# Editing a nanobody against the toxin RelE

The target was the bacterial addiction module toxin RelE: MKVIIDDDTYKLLDSLNAKEYAKCLRIIGLLEEHGQVLGMPQSRYISDGLLELRVRGKRELRMFYFFHNKSAFIIHSFIKKTQNTPPQELRKALKKKSEHLRDYNL

The starting binder was a 118-residue nanobody: QVQLVQSGGGLVQAGGSLRLSCAASVRVSSIALIGWYRQAPGKQRELVADIVGADYLDYADSGKGRFTISRDNAKNTVYLQMNRLKPEDTAVYYCHALLLSGGATLAWGQGTQVTVSS

In silico complex, binder last:
């Protein structure tokens, strides 16, 4: 499955140490290989067609993505600072998803 | 599209050495992650070693201290030197690469059999 990565996620990846970067690359590779079959512990469904890639370690990282037209779009990523995902990260991801789908259809 | 062509492998006695090669169709210096997985019969595919970015080497515990991954940018080739081989190292070895250019692109080599006799 084709995996498309937003610019802000590339910026986050560039900020990581090598071990974190390697873990993120491997999980992105699993998404490309397995697509919609990828599940726990690497991926979790959130809501409204939004899913998260789960990168565990000293710092917990999350990459929000959705499927559209046989591709996966990683549209919002962050370092998880608390046990619960902050609601603002979810709102950012849903806004970016809506904007992406609107632009695609135009 | 990235193509990975593997060479090396074969039959070796325990304690012996083999060197695996993986030639890439693109510059290996531009690949975000390149390295080796292996799969033994009846087992899940497992990481052996990766080169991440320019110079980070990541080794799985099973081969740590015995295996060395390296890159030759002039030949667009990655090598896995395997020393002090054990029967437990018997598997099909797969080169893999991930590119981050316009998205994520994962490529796999064709696989090479490594058989270590006791």
């Amino acid at each position: 499955m084709k995996v498309i990565i937003d610019d802000d996620t590339y910026k986050l990846l560039d900020s990581l140490n090598a071990k974190e970067y390697a873990k993120c690359l491997r999980i992105i590779g699993l998404l490309e290989e397995h697509g919609q079959v990828l599940g726990m512990p690497q991926s979790r469904y959130i809501s409204d067609g939004l899913l998260e890639l789960r990168v565990r370690g000293k710092r917990e990282l999350r990459m929000f993505y959705f499927f559209h037209n046989k591709s996966a779009f990683i549209i919002h990523s962050f370092i998880k600072k608390t046990q619960n995902t902050p609601p603002q990260e979810l709102r950012k991801a849903l806004k970016k998803k809506s904007e992406h789908l609107r632009d695609y259809n135009l | 599209q990235v193509q990975l062509v593997q060479s090396g492998g074969g039959l070796v006695q325990a304690g012996g050495s083999l060197r695996l090669s993986c030639a890439a169709s693109v510059r290996v210096s531009s690949i975000a992650l390149i390295g080796w997985y292996r799969q033994a019969p009846g087992k899940q595919r497992e990481l052996v070693a990766d080169i991440v970015g320019a110079d980070y080497l990541d080794y799985a515990d099973s081969g740590k201290g015995r295996f060395t991954i390296s890159r030759d940018n002039a030949k667009n080739t990655v090598y896995l030197q395997m020393n002090r081989l054990k029967p437990e190292d018997t598997a099909v070895y797969y080169c893999h690469a991930l590119l981050l250019s316009g998205g994520a692109t994962l490529a796999w080599g064709q696989g090479t059999q490594v058989t270590v006799s006791s």

The site was mostly helical, running from the target's A18 to E33, with Y10 and the strand at V3 to I5 nearby. At the start, the binder's A32, L33, L98 and L100 gathered around the target's L25. Its D50 and D58 formed salt bridges with R26, and its A104 made a backbone hydrogen bond to V3.

Numbering is sequential along each chain and follows no antibody scheme. Every structure and every effect of an edit was computed, not measured.

## G103→T and L106→V

In the binder's CDR3, G103 grazed the target's strand and Y10, while L106 lay against G29, E32 and E33. With this mutant adopted, the binder was predicted to bind more tightly, and it became the running best. T103 packed on the target's K2, and V106 kept the leucine's partners. A shorter side chain may sit better over the glycine, though either edit could have been responsible.

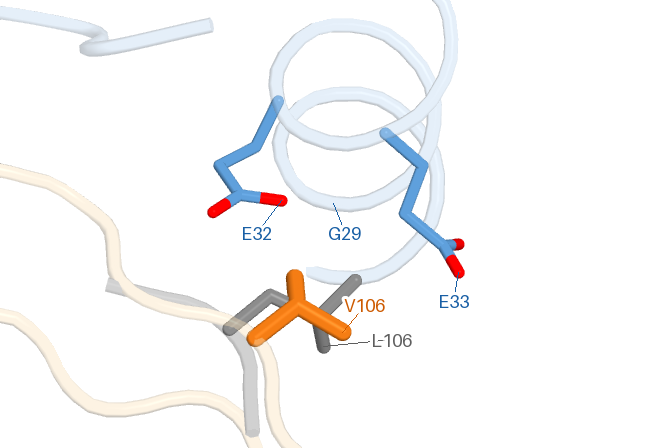
L106→V beside the target's G29, E32 and E33, with the old side chain gray, the new one orange and target residues blue. In every panel, a dashed line is a polar contact in that particular model; the text follows the consensus of the predictions, so the two can differ.

## Y56→N and L100→P

The binder's Y56, in CDR2, rested on A18 and K19, and its L100 on Y10 and L25. Predicted binding fell steeply, and no reliable pose emerged. Proline probably removed hydrophobic packing and constrained CDR3, but the lost aromatic ring may also have counted.

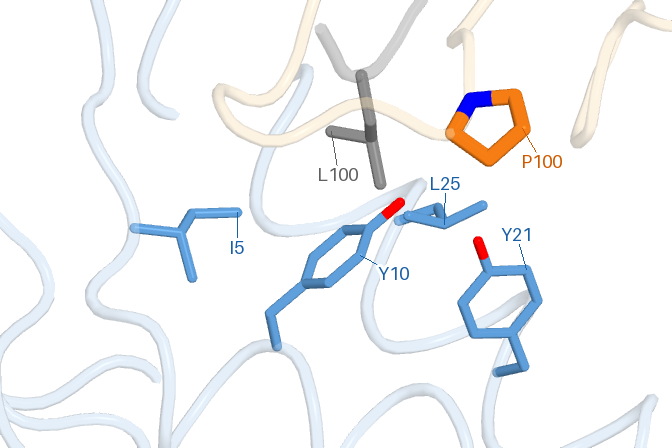
L100→P with the target's I5, Y10, Y21 and L25.

## D50→S and L100→Q

The binder's D50 paired with the target's R26, and L100 contacted Y10 and L25. Modelled binding under these edits was severely impaired, leaving no trustworthy complex. Serine cannot form a salt bridge, and glutamine is polar for so greasy a patch, so either could explain it.

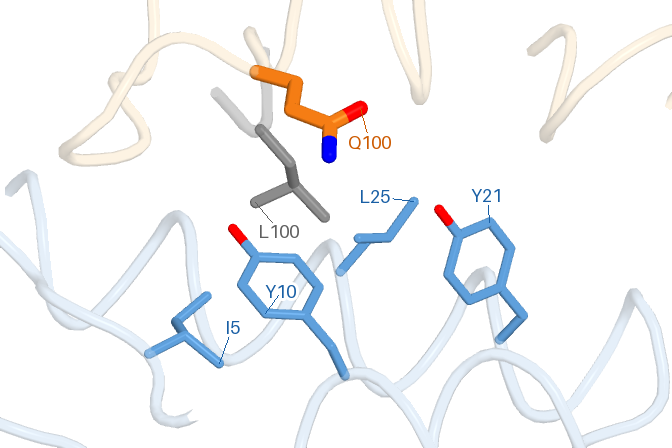
L100→Q, laid onto the earlier design's pose, with the target's I5, Y10, Y21 and L25.

## D58→Q and T105→M

The binder's D58 also paired with R26, whereas T105 only brushed E32. With these edits in place, the binder was expected to hold the target more loosely. Q58 merely skimmed A22 and R26, and M105 remained peripheral. The likely cost was a lost charge pair with nothing to compensate.

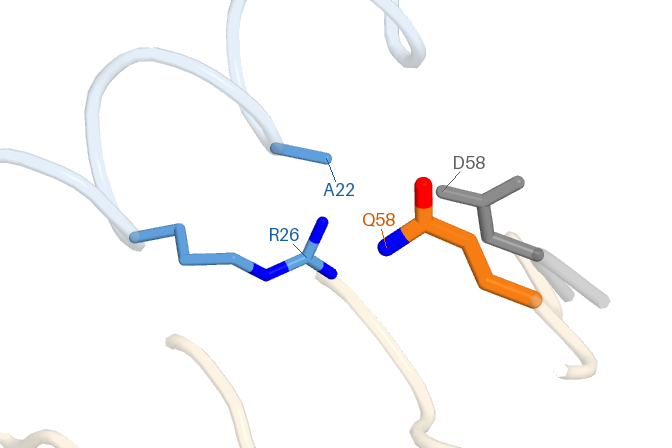
D58→Q with the target's A22 and R26.

## Y56→T and D58→Y

Both edits fell in CDR2, where Y56 covered the target's A18 and K19 and D58 bridged to R26. Computed binding went down. T56 retained only A18, and Y58 hardly reached R26. The loop had apparently given up both packing and charge without a useful replacement.

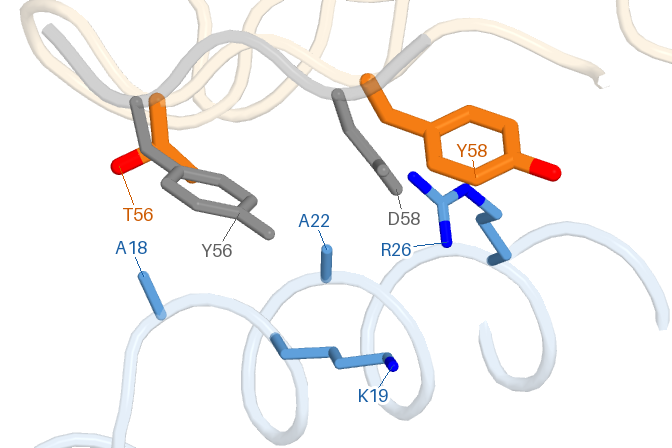
Y56→T and D58→Y with the target's A18, K19, A22 and R26.

## D50→E and S101→N

The binder's D50 was salt-bridged to R26, and S101 lay at the fringe of Y10. Predicted binding under this pair was improved, making it the running best. E50 kept the bridge and N101 stayed marginal. The binder's L33 gained A22, L100 traded L25 for I5, and Y56 lost K19. Glutamate's extra reach may have let the binder settle differently, although the edits were not separated.

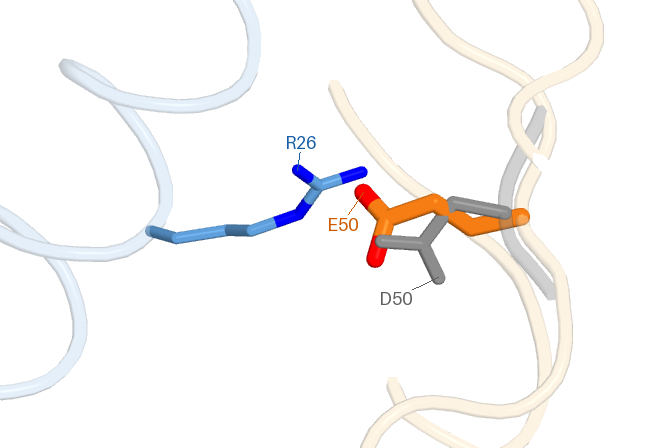
D50→E with the target's R26.

## L33→Y and A104→H

In CDR1, L33 packed against the target's A22 and L25, while A104 in CDR3 hydrogen-bonded to the V3 backbone. This mutant was predicted to bind far more loosely and had no dependable pose. Both new rings were bulky, and either might have crowded a close approach to the target.

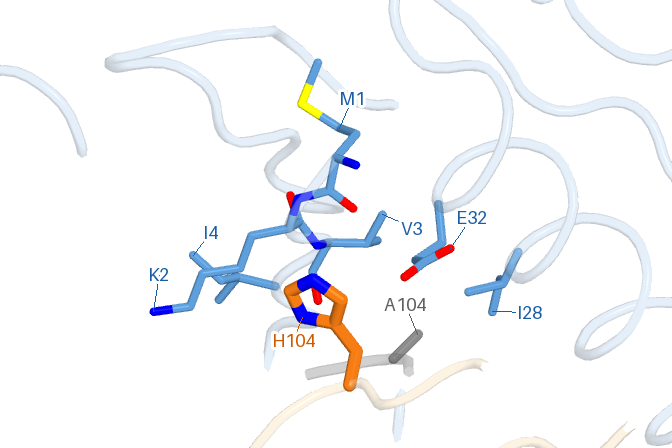
A104→H, laid onto the earlier design's pose, with the target's M1, K2, V3, I4, I28 and E32.

## A32→V and L33→V

The binder's A32 lightly touched Y21 and L25, and L33 sat on A22 and L25. Modelled binding dropped sharply. Both valines packed on L25, and position 33 lost A22. Contacts gained elsewhere, including L100 on L25, did not rescue it. Adjacent β-branched residues may have fitted the helix poorly, but the contacts alone do not explain so large a loss.

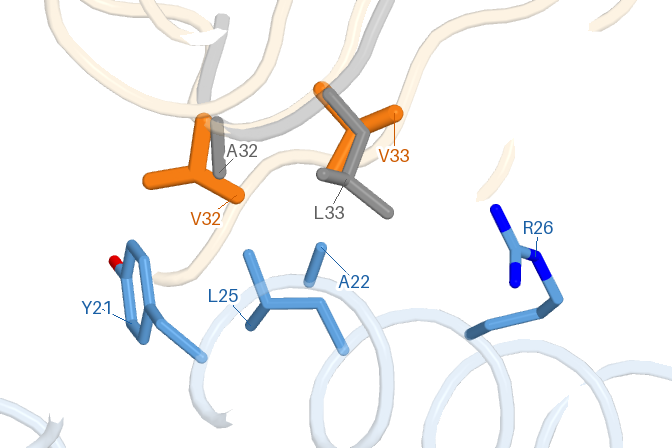
L33→V and A32→V with the target's Y21, A22, L25 and R26.

## D58→T and T105→F

The binder's D58 held its salt bridge to R26, and T105 grazed E32. Binding under these edits was computed to be impaired. T58 and F105 made only glancing contact with those same partners, and packing shifted elsewhere, with L33 losing A22 and T103 losing I4. The missing charge was again a plausible cause.

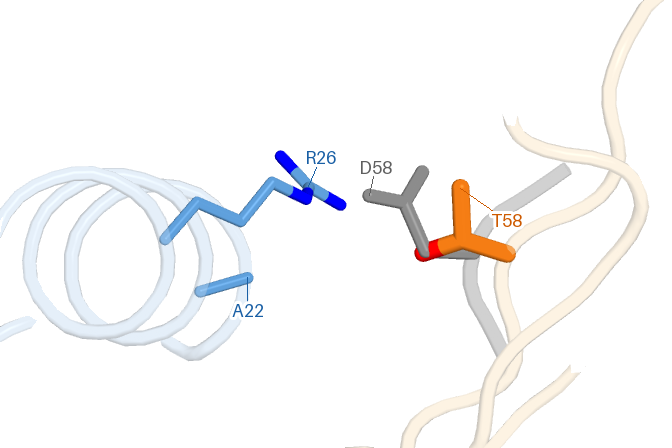
D58→T with the target's A22 and R26.

## Y56→V and V106→N

The binder's Y56 now rested on A18, and V106 on G29, E32 and E33. Once edited, the binder was expected to bind much more loosely. V56 still met A18. N106 hydrogen-bonded to E32 and the G29 backbone but let go of E33, while L100 slipped from I5 to L25. The new bonds may not have repaid the cost of stripping water from an amide, though V56 could share the blame.

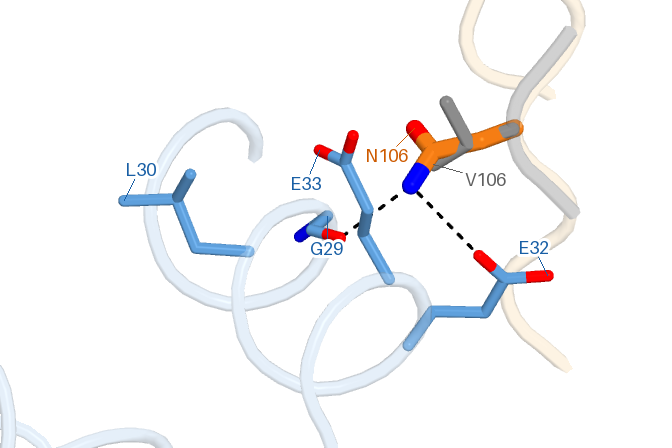
V106→N with the target's G29, L30, E32 and E33.

## L33→F and T105→R

The binder's L33 leaned on A22 and L25, with T105 at the edge of E32. Predicted binding plunged, and no convincing pose remained. This echoed the tyrosine mutant and suggested that position 33 lacked room for a ring, although the arginine's effect was not isolated.

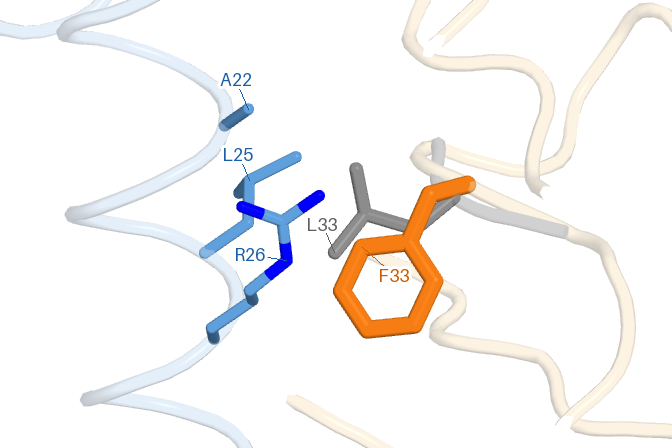
L33→F with the target's A22, L25 and R26.

## Y56→D and D58→I

The binder's Y56 contacted A18, and D58 paired with R26. Modelled binding was roughly preserved, and the running best stayed. D56 packed on A18, I58 skimmed A18, K19, A22 and R26, and L100 regained L25. The salt bridge from 58 was thus dispensable here. Perhaps D56 kept useful negative charge near the target's basic residues, though it formed no bridge itself.

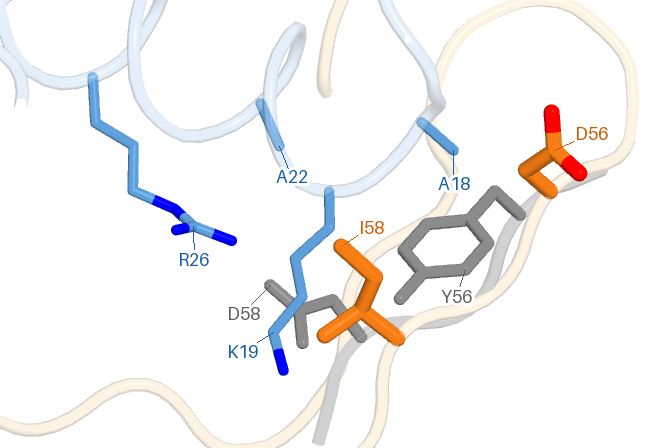
D58→I and Y56→D with the target's A18, K19, A22 and R26.

## A32→Y and E50→Q

The binder's A32 was in slight contact with Y21 and L25, and E50 bridged to R26. With this mutant, the binder was predicted to hold on far more loosely. Y32 packed on Y21 and L25, but Q50 only brushed A22, and D58 lost its bridge too. Leaving R26 unpaired was probably costly, and the tyrosine may also have displaced the binder.

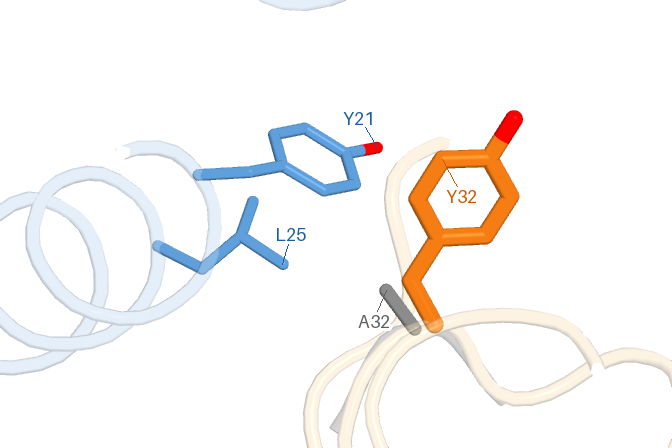
A32→Y with the target's Y21 and L25.

## Y56→F and T103→G

The binder's Y56 lay on A18, and T103 on K2 and I4. Computed binding stayed about level, so neither edit was kept. F56 held A18, and the G103 backbone hydrogen-bonded to Y10. The binder's G102 lost its backbone bond to I5, and L100 moved from I5 to L25. These exchanges may have balanced out.

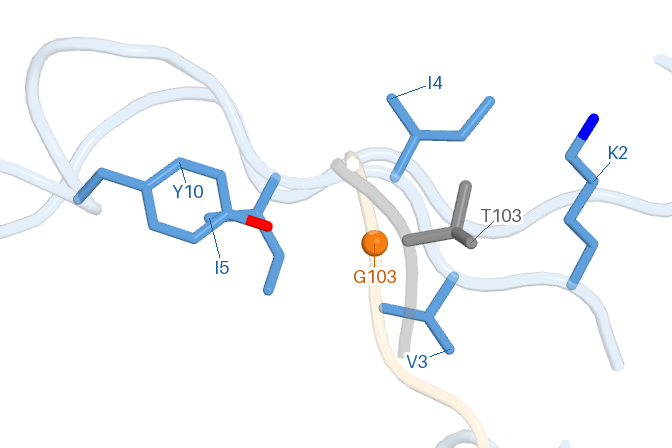
T103→G with the target's K2, V3, I4, I5 and Y10.

## L33→A and N101→T

The binder's L33 covered A22 and L25, while N101 scarcely met Y10. Predicted binding under these edits was impaired. A33 barely reached L25 and T101 stayed marginal. Y56 picked up K19 and A22, and L100 again swapped I5 for L25. Alanine probably left a gap that leucine had filled.

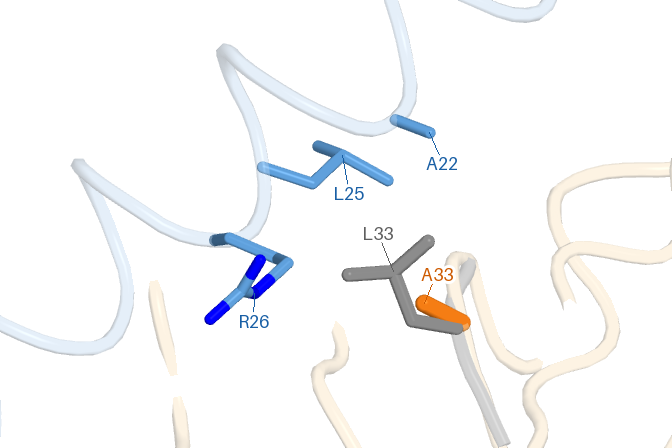
L33→A with the target's A22, L25 and R26.

## I31→L and Y56→F

In CDR1, I31 had no persistent target contact, and Y56 in CDR2 rested on A18. With both edits adopted, the binder was expected to bind more tightly, and this became the running best. F56 packed on A18 and K19, L31 stayed off the target, and L33 lost A22. The ring may suit the lysine's aliphatic stem. However, F56 had brought no net gain alongside G103, so L31 might have helped by shaping its loop.

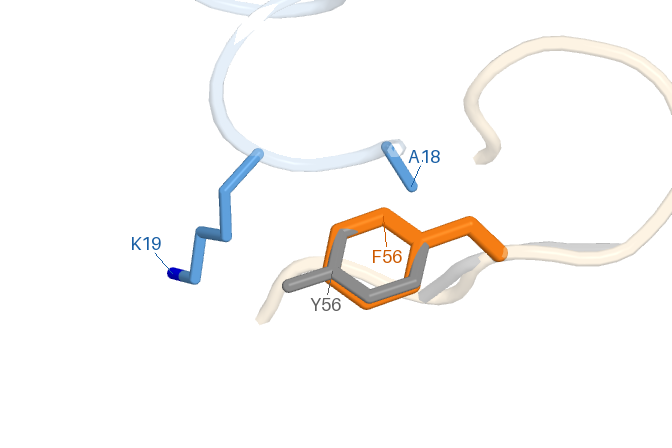
Y56→F with the target's A18 and K19.

## F56→Y and V106→L

These edits restored starting residues where F56 touched A18 and K19 and V106 touched G29, E32 and E33. Modelled binding fell a long way. Y56 lost K19, L106 lost G29, and a salt bridge between the binder's D58 and the target's K19 disappeared. Small changes at opposite ends of the helix may together have unseated the binder.

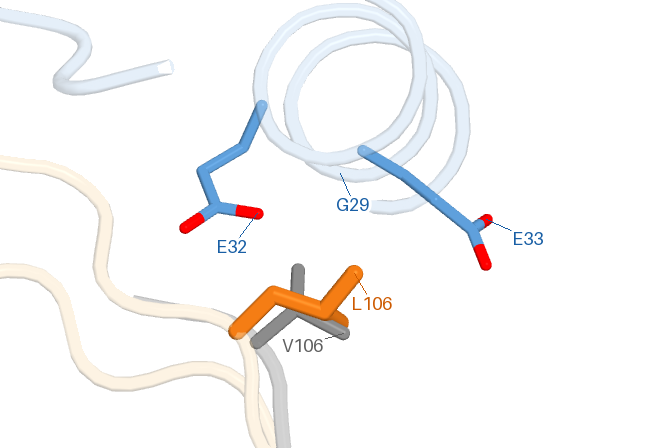
V106→L with the target's G29, E32 and E33.

## The final design

The best design overall carried I31→L, D50→E, Y56→F, S101→N, G103→T and L106→V. It had a confidently modelled interface and was predicted to bind far better than the start.

Its sequence was: QVQLVQSGGGLVQAGGSLRLSCAASVRVSSLALIGWYRQAPGKQRELVAEIVGADFLDYADSGKGRFTISRDNAKNTVYLQMNRLKPEDTAVYYCHALLLNGTATVAWGQGTQVTVSS

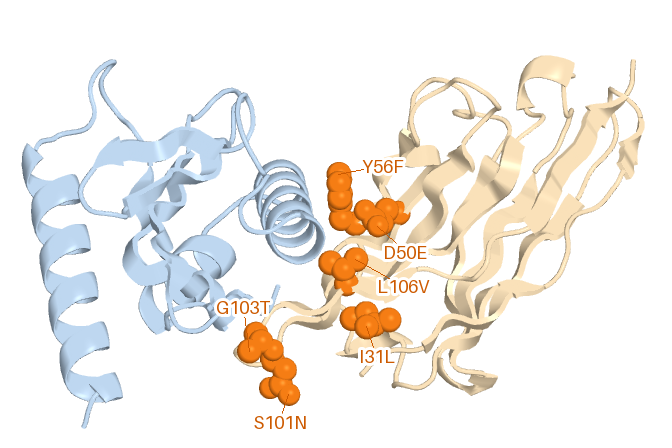
The final complex, with the target pale blue, the binder pale orange and side chains that differ from the start as orange spheres.

## What RelE wants from a binder

The predictions favored aliphatic packing around the target's L25, supplied by leucines at binder positions 33, 98 and 100. They also favored acids facing the basic part of the helix, with E50 on R26 and D58 on both K19 and R26. At the helix ends, the preferred residues were phenylalanine at 56, over A18 and K19, and a compact valine at 106, over G29, E32 and E33. The CDR3 backbone at 102 and 104 paired with the target's I5 and V3.

Since edits came in pairs, the cautions are provisional. The predictions argued against rings or shorter side chains at 33, enlarging 32 or 104, proline or glutamine at 100, and asparagine at 106. They also disfavored removing the charge at 50, and losing it at 58 was tolerated only when 56 became acidic. Larger residues at 105 gained no real contact, and extra contacts elsewhere often failed to improve predicted binding.